The target is a DUF3562 domain-containing protein from Mycobacteriaceae.

Target sequence: MAAKTEEQVFTEIETRLTAKFADLPPARVTTVIDGARQQFAGSPIRDFVPLLVERRAEQELARLLADDAAR

Starting antibody Fv, each chain numbered sequentially: VH: EVQLVQSGAEVKKPGSSVKVSCKASGGSFSRHLISWVRQAPGQGLEWMGVINLRYDILNYAQKFQGRVTITADESTSTAYMELSSLRSEDTAVYYCARDDPYSEQFGFLYWGQGTLVTVSS VL: NFMLTQPHSVSESPGKTVTISCTRSSGDITSNSVQWYQQRPGSAPTTVIYENNKRPSGVPDRFSGSIDSSSNSASLTISGLKTEDEADYYCQSFDGSVPDYVFGGGTKLTVL

Modelled complex:
């Protein structure tokens, strides 16, 4: 059985985070995910990159949502 | 509060296998890296392998490659470690441990209570 | 692949300060964070320091961690020593090239 491609995995991450952060514009969610992917692009631990990207993106989206609520 | 509760102590004969369970409470099972670490009597800590089902992460320490099998059941939030072809030097306390889901660094935040496996004839 | 070397034992009197070293054999200590685990006799390890110098909730601030790039080492410092601090202490860092979770050999702290 072929493993999911990295791109398939990130599509799943985008779907999950867009749904979780539905109060933010979908484009904002995509931008945050892309930024996190760039930060880990050179990582030698490729198996772990999707986990790290989702953790970084989720933390940043939570921060953005909290900032919006405070205004 | 995160708790990792492991199965009870086992006494095994050389050449057999043992399967230790580690049940996580507190939700978020799919976000965590679950590792197995062992400690022989009077010795230090030794990493055996890691699993995360969501991202199909499964890595074994080279020393245990071919003898260890780590699995998980997300529906029960339980990880398993099976060690085969047991030898007397496999006598140890076996721990499960899990990371901080908000960390980008690899280490253990919570530890199970340990499972003593004694391999004797 | 690297090793982490700790002193086998250290001892110090109650109320004093002790420092336990953790020296990385190859590559830079700064390449990956260092964790510290406390293990009291007969008990499972617990985490006292993660990400070099952070304390989990419930760990007193007399436990601190630091990095020294010049000696390629990490240190755990325990001030105001108490008898309950008597334990084995392990450092750990991650080697992403293998991968491997590398532990130091452990240090037995005796509080006299």
């Amino acid at each position: 059985m072929a493993a999911k491609t990295e791109e398939q995995v990130f599509t799943e991450i985008e779907t999950r985070l867009t749904a979780k952060f539905a109060d933010l514009p979908p484009a904002r969610v995509t931008t945050v995910i892309d930024g996190a992917r760039q930060q880990f692009a050179g990582s030698p631990i490729r198996d772990f990159v999707p986990l790290l990207v989702e953790r970084r993106a989720e933390q940043e989206l939570a921060r953005l949502l909290a900032d919006d609520a405070a205004r | 509060e995160v708790q990792l509760v492991q199965s009870g102590a086992e006494v095994k004969k050389p050449g057999s296998s043992v399967k230790v369970s580690c049940k996580a409470s507190g939700g978020s099972f799919s976000r965590h890296l679950i590792s197995w670490v062992r400690q022989a009597p009077g010795q230090g800590l030794e990493w055996m392998g890691v699993i995360n089902l969501r991202y199909d992460i499964l890595n074994y320490a080279q020393k245990f490659q071919g003898r260890v099998t780590i699995t998980a059941d997300e529906s029960t939030s339980t990880a398993y470690m099976e060690l085969s072809s047991l030898r007397s030097e496999d006598t140890a306390v076996y721990y499960c441990a899990r990371d901080d889901p908000y960390s980008e660094q690899f280490g253990f935040l919570y530890w199970g209570q340990g499972t003593l496996v004694t391999v004797s004839s | 692949n690297f090793m982490l070397t700790q002193p086998h034992s250290v001892s110090e009197s109650p109320g004093k300060t002790v420092t336990i070293s953790c020296t990385r054999s190859s590559g830079d200590i700064t390449s990956n964070s260092v964790q510290w685990y406390q293990q009291r006799p007969g008990s499972a390890p617990t985490t006292v320091i993660y990400e070099n110098n952070k304390r989990p909730s419930g760990v007193p601030d007399r436990f601190s961690g630091s990095i020294d790039s010049s000696s390629n080492s990490a240190s755990l410092t325990i001030s105001g020593l108490k008898t309950e601090d008597e334990a084995d202490y392990y450092c750990q860092s991650f080697d992403g090239s293998v991968p491997d979770y590398v532990f130091g050999g452990g240090t037995k702290l005796t509080v006299l």

All structures and binding effects described here are computed, and none has been tested by experiment.

The first candidate carries heavy L33F and R54S. Heavy Leu33 rests against target Phe48 and Leu51, while heavy Arg54 forms a salt bridge with target Glu54 beside the like-charged target Arg16. Given these swaps, the variant is expected to fall far short of the starting design in binding. It has no reliable modeled position on the target. Crowding by the ring or loss of the salt bridge could be responsible.

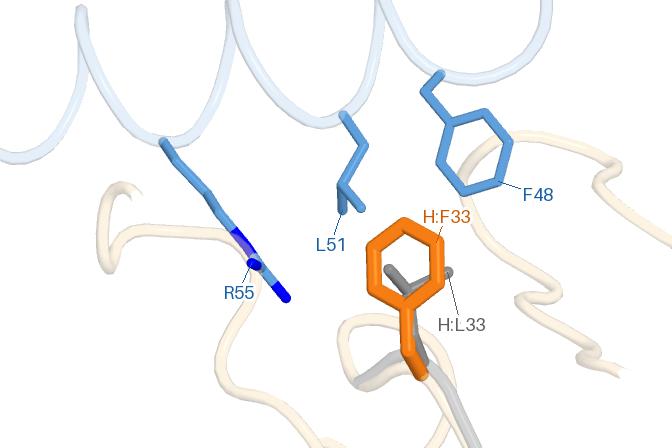
Heavy L33F overlaid on the earlier pose, with the old side chain gray, the new one orange, and target Phe48, Leu51 and Arg55 blue. The close-ups each come from a single predicted structure, whose polar contacts are dashed; some don't hold up in repeat predictions, and the text doesn't count them.

Another candidate pairs heavy N52I with D99E. Heavy Asn52 only grazes target Leu51, whereas heavy Asp99 makes a salt bridge with target Arg55. For this binder, the pair is predicted to hinder binding severely, and no dependable complex emerges. Glutamate keeps the charge but adds a methylene, so the bridge may need an exact reach, although the branched isoleucine could also fit poorly.

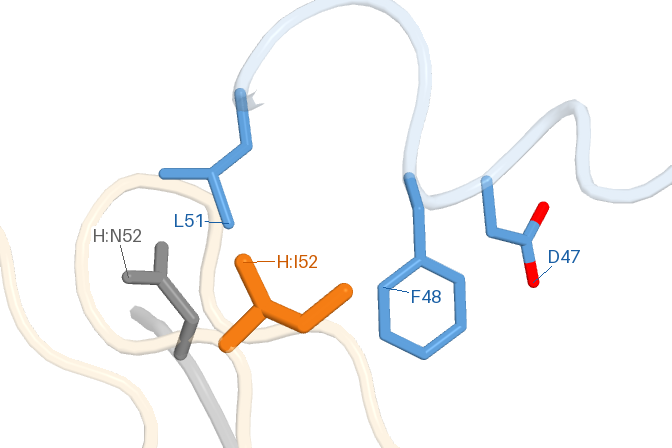
Heavy N52I overlaid on the earlier pose, near target Asp47, Phe48 and Leu51.

Next come heavy Y55T and D100S. Heavy Tyr55 lies against target Val9, Ile13, Pro50, Leu51 and Glu54, hydrogen-bonding to Arg16 and Glu54. Heavy Asp100 has a backbone hydrogen bond with target Arg55. Y55T with D100S: a much worse predicted binder. Its placement is uncertain, but threonine is probably too short to cover the patch beneath the ring.

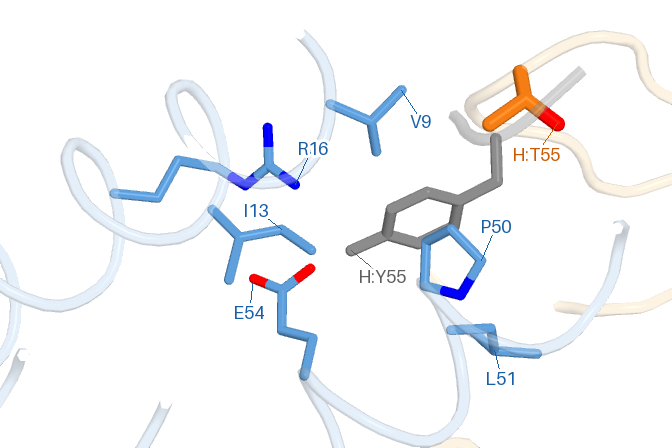
Heavy Y55T overlaid on the earlier pose, with target Val9, Ile13, Arg16, Pro50, Leu51 and Glu54.

Heavy F106L and light F94Y alter both CDR3 loops. Heavy Phe106 sits against target Phe48 and Leu52, and light Phe94 has no consistent partner. Given these swaps, the variant is expected to surpass the starting design in binding, and it becomes the best design so far. Heavy Leu106 keeps only Phe48, but light Tyr94 reaches target Ile45 and Phe48. Heavy Arg54 and Asp56 also gain hydrogen bonds to target Lys4. These additions may outweigh the packing lost at position 106 and at target Phe40 and Gln59.

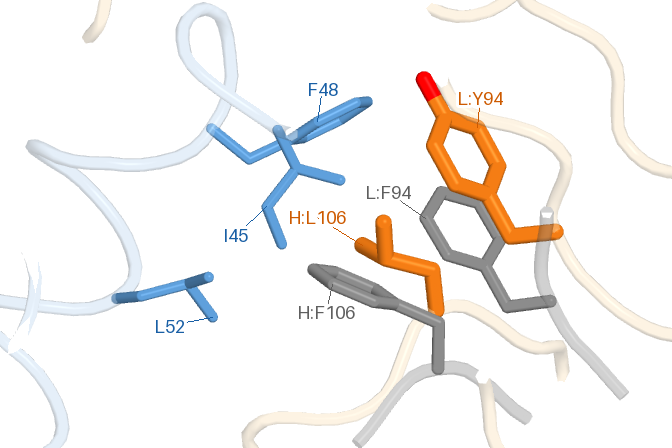
Heavy F106L and light F94Y beside target Ile45, Phe48 and Leu52.

On that background, a candidate adds heavy D56A and light G96S. Heavy Asp56 touches target Ala3 and hydrogen-bonds to the Lys4 backbone, while light Gly96 brushes target Ile45. For this binder, the swaps help predicted binding, and both are carried forward. Heavy Ala56 makes little contact, but heavy Ile51, Leu53 and Leu58 now gather around target Met1, and light Ser96 meets target Pro44. Removing a charge may let CDR-H2 offer a more hydrophobic surface, though the serine could equally contribute.

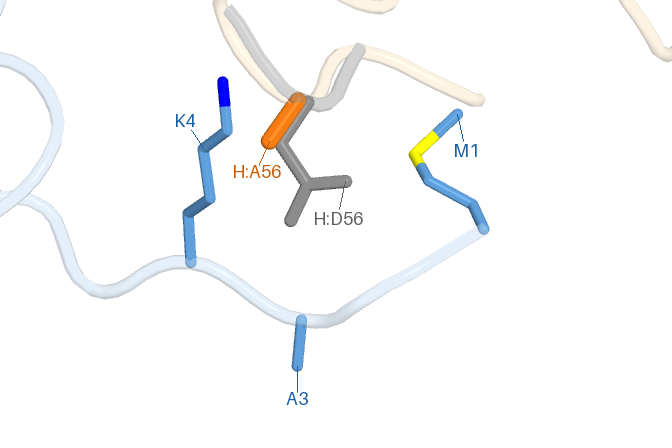
Heavy D56A beside target Met1, Ala3 and Lys4.

Heavy D99N and light S96R replace the aspartate paired with target Arg55 and the serine touching target Pro44. D99N with S96R: a far worse binder, by prediction, than the best design so far. The model settles on no clear arrangement. Asparagine keeps roughly the shape of aspartate but cannot form the salt bridge, a plausible cost, and the bulky arginine may bring its own.

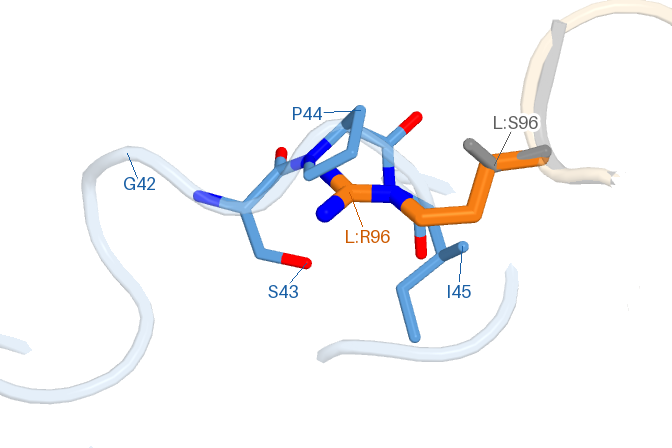
Light S96R overlaid on the earlier pose, with target Gly42, Ser43, Pro44 and Ile45.

The next candidate combines heavy R54Y and light Y94L. Heavy Arg54 lies against target Arg16 and has a backbone hydrogen bond with target Lys4, while light Tyr94 covers target Ile45 and Phe48. Given these swaps, the variant is expected to fall short of the best design so far in binding. Heavy Tyr54 packs and hydrogen-bonds with Arg16 without charge repulsion. However, light Leu94 scarcely reaches Phe48, and heavy Leu33 loses that ring too. Poorer coverage of Phe48 may cost more than the relief of repulsion returns.

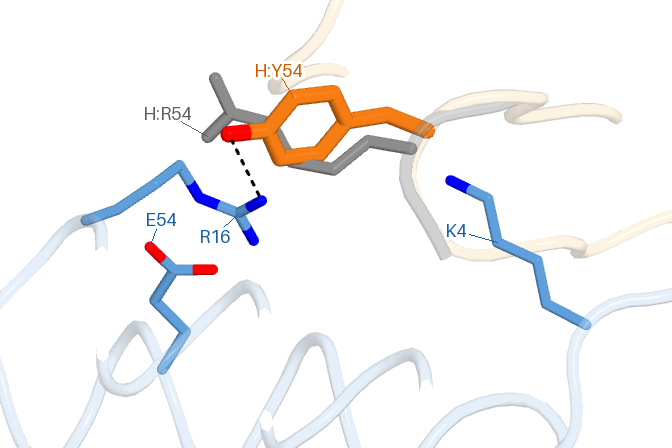
Heavy R54Y among target Lys4, Arg16 and Glu54.

Heavy L53I and Y55H both fall in CDR-H2. Heavy Leu53 touches target Met1, and heavy Tyr55 spans target Ile13, Pro50 and Leu51 while hydrogen-bonding to Glu54. For this binder, the pair is computed to hinder binding greatly. The new contacts cannot be assigned with confidence. Histidine is smaller and more polar than tyrosine, so aromaticity alone may not satisfy this patch, although the isoleucine's effect is not separated.

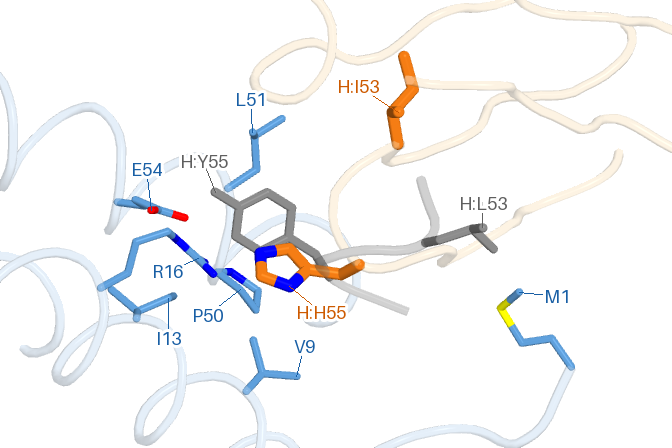
Heavy Y55H and L53I with target Met1, Val9, Ile13, Arg16, Pro50, Leu51 and Glu54.

In heavy L33T and L58I, the first leucine contacts target Phe48 and Leu51 and the second contacts target Met1. L33T with L58I: a much poorer binder in the model, with no trustworthy docked position. Both replacements branch close to the backbone, and the shorter, polar threonine may leave the target's hydrophobic side chains poorly covered.

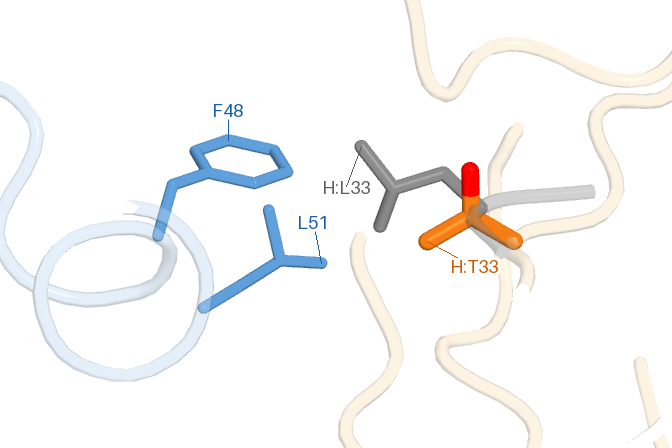
Heavy L33T overlaid on the earlier pose, against target Phe48 and Leu51.

Heavy L106F and light Y94F return two positions to their starting residues. At this stage heavy Leu106 and light Tyr94 each touch target Ile45 and Phe48. Given these swaps, the variant is expected to surpass the best design so far in binding, and it takes that place. Heavy Phe106 keeps both partners and adds target Leu52, which heavy Glu104 now also contacts. Light Phe94 retains Ile45. Fuller coverage of Leu52 may help, but the opposite swaps were favored earlier. The preference may therefore depend on heavy Ala56 and light Ser96, in a way the contacts do not explain.

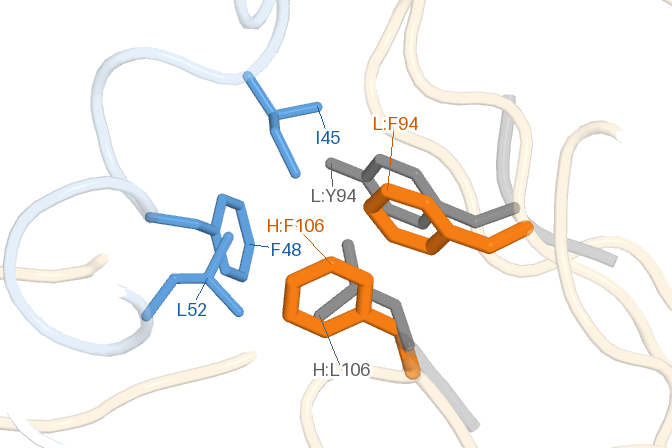
Heavy L106F and light Y94F beside target Ile45, Phe48 and Leu52.

Heavy Y55A and S103A each introduce alanine. Heavy Tyr55 still covers target Ile13, Pro50, Leu51 and Glu54, and heavy Ser103 has a backbone hydrogen bond with target Arg55. For this binder, the swaps sharply hinder predicted binding. Heavy Ala55 only skims target Asp47 and Leu51, and heavy Ala103 hardly meets Arg55. Lost packing and hydrogen bonds are the likely cause, despite a renewed salt bridge from heavy Arg54 to target Glu54.

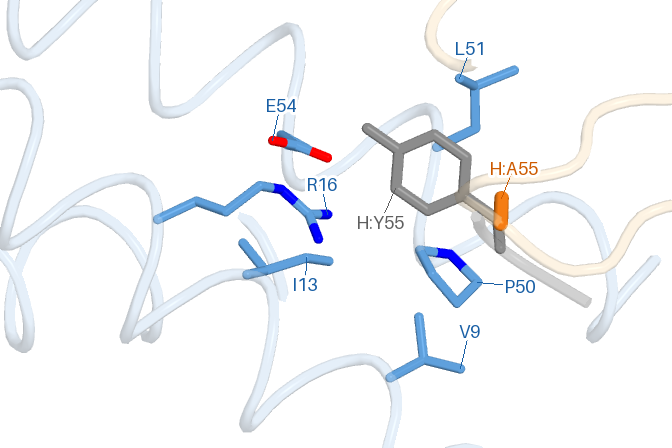
Heavy Y55A with target Val9, Ile13, Arg16, Pro50, Leu51 and Glu54.

A further candidate makes heavy L33Y and D99I, changing the leucine on target Phe48 and Leu51 and the aspartate bridged to target Arg55. L33Y with D99I: a far weaker predicted binder. Heavy Tyr33 keeps the leucine's partners and hydrogen-bonds to the backbone of target Asp47, while heavy Ile99 meets Phe48. Target Arg55, however, loses both the salt bridge and its backbone hydrogen bond with heavy Arg31. Extra packing appears to be a poor substitute for those polar partners.

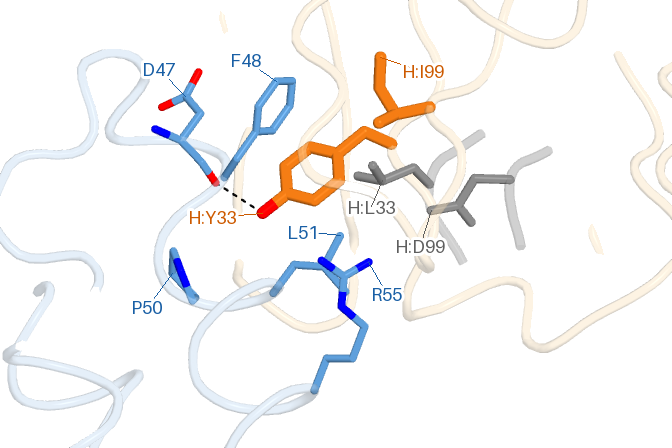
Heavy L33Y and D99I with target Asp47, Phe48, Pro50, Leu51 and Arg55.

Heavy L33F and F106L exchange side chains around target Phe48. Both old residues touch it, with heavy Leu33 also on target Leu51 and heavy Phe106 on target Ile45 and Leu52. Given this exchange, the variant is expected to fall far short of the best design so far in binding. Heavy Phe33 gains no new partner, heavy Leu106 holds only Phe48, and heavy Glu104 slips off Leu52. Since Leu106 appeared in a favored candidate, the ring at position 33, or the combination, may be the larger problem.

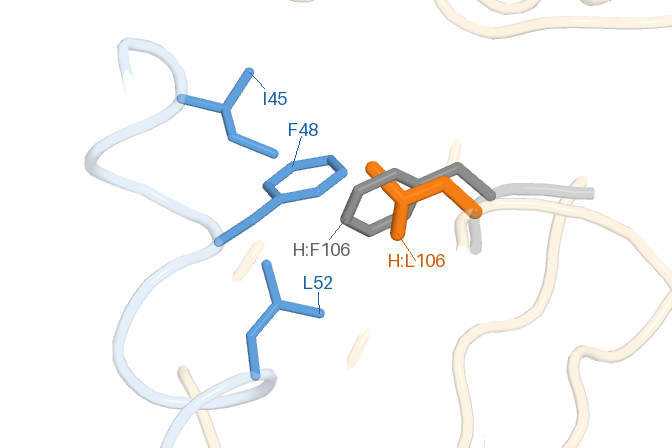
Heavy F106L beside target Ile45, Phe48 and Leu52.

Heavy Y55S comes with light S96R. The tyrosine occupies its patch between target Ile13 and Glu54, while light Ser96 now only brushes target Pro44 and Ile45. For this binder, the pair is predicted to hinder binding strongly, leaving the bound geometry unresolved. Serine probably cannot replace the ring, in keeping with the other swaps at heavy position 55, although light Arg96 also appears in another disfavored candidate.

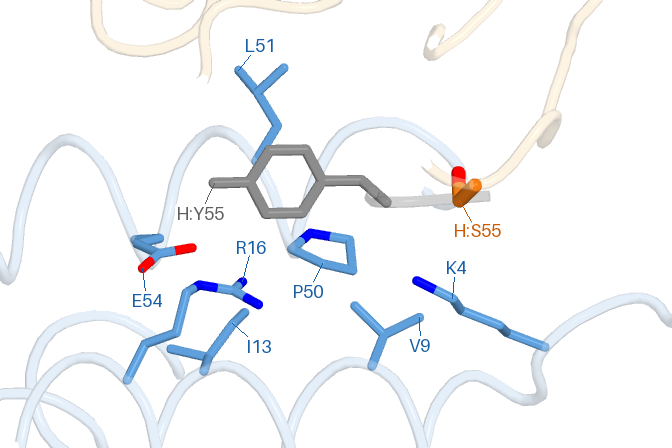
Heavy Y55S overlaid on the earlier pose, with target residues including Ile13, Pro50, Leu51 and Glu54.

Heavy R31Y and R54S replace two arginines. Heavy Arg31, near target Lys20, forms a salt bridge with target Glu58 and a backbone hydrogen bond with target Arg55. Heavy Arg54 contacts target Lys4 and Arg16. R31Y with R54S: a much worse binder by computation. Heavy Tyr31 keeps the backbone bond and engages Arg16 but gives up Glu58, while heavy Ser54 only grazes target Lys4, Val9 and Glu12. The arginines' contacts seem to be worth more than the nearby positive charges cost.

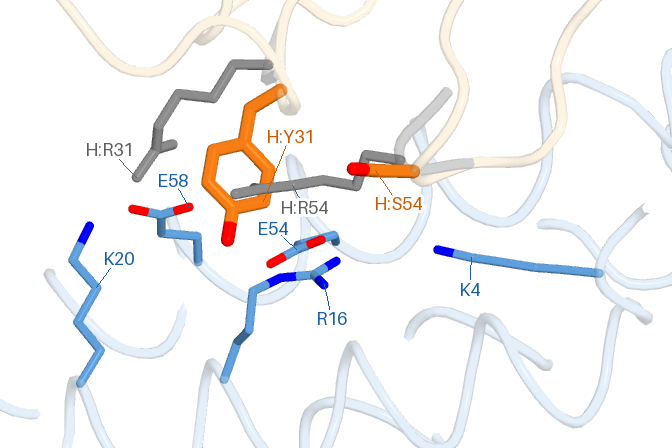
Heavy R31Y and R54S with target Lys4, Arg16, Lys20, Glu54 and Glu58.

The best design overall differs from the start only by heavy D56A and light G96S. It is predicted to bind far better, with a confidently modeled interface. Neither residue is a firm contact in that model, so direct contacts do not explain the size of the gain.

Final sequence: VH: EVQLVQSGAEVKKPGSSVKVSCKASGGSFSRHLISWVRQAPGQGLEWMGVINLRYAILNYAQKFQGRVTITADESTSTAYMELSSLRSEDTAVYYCARDDPYSEQFGFLYWGQGTLVTVSS VL: NFMLTQPHSVSESPGKTVTISCTRSSGDITSNSVQWYQQRPGSAPTTVIYENNKRPSGVPDRFSGSIDSSSNSASLTISGLKTEDEADYYCQSFDSSVPDYVFGGGTKLTVL

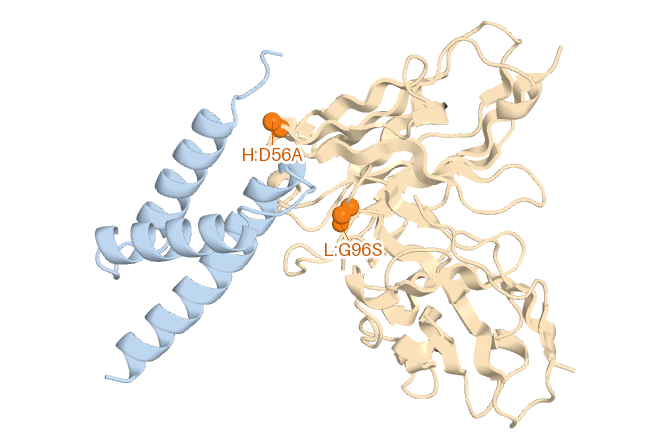
The whole final complex, with the target pale blue, the binder pale orange, and the side chains from heavy D56A and light G96S as orange spheres.

The predictions favor a binder that covers the hydrophobic surface of target Ile45, Phe48, Leu51 and Leu52 with well-fitted side chains. Here these are heavy Leu33, Ile57 and Phe106, supported by light Phe94 and Pro99. Next to them, heavy position 55 is best served by tyrosine, whose ring spans target Ile13, Pro50 and Leu51 and which hydrogen-bonds to Glu54.

Around that core, the models favor matched charges. Target Arg55 takes a salt bridge from heavy Asp99 and backbone hydrogen bonds from heavy Arg31, Asp100, Pro101 and Ser103. Heavy Glu104 pairs with target Arg56, heavy Arg31 with target Glu58, and the neutral heavy Asn59 hydrogen-bonds to target Asp47. At the edges, the favored combination keeps heavy Arg54 and has small, uncharged residues at heavy 56 and light 96.

The predictions disfavor candidates that shrink heavy Tyr55, alter the length or charge of heavy Asp99, replace heavy Leu33 with a ring or threonine, remove heavy Arg31 or Arg54, or put arginine at light 96. Because every candidate pairs two swaps, these cautions are firmest at heavy 33, 55 and 99, where several different replacements each accompany a large predicted loss.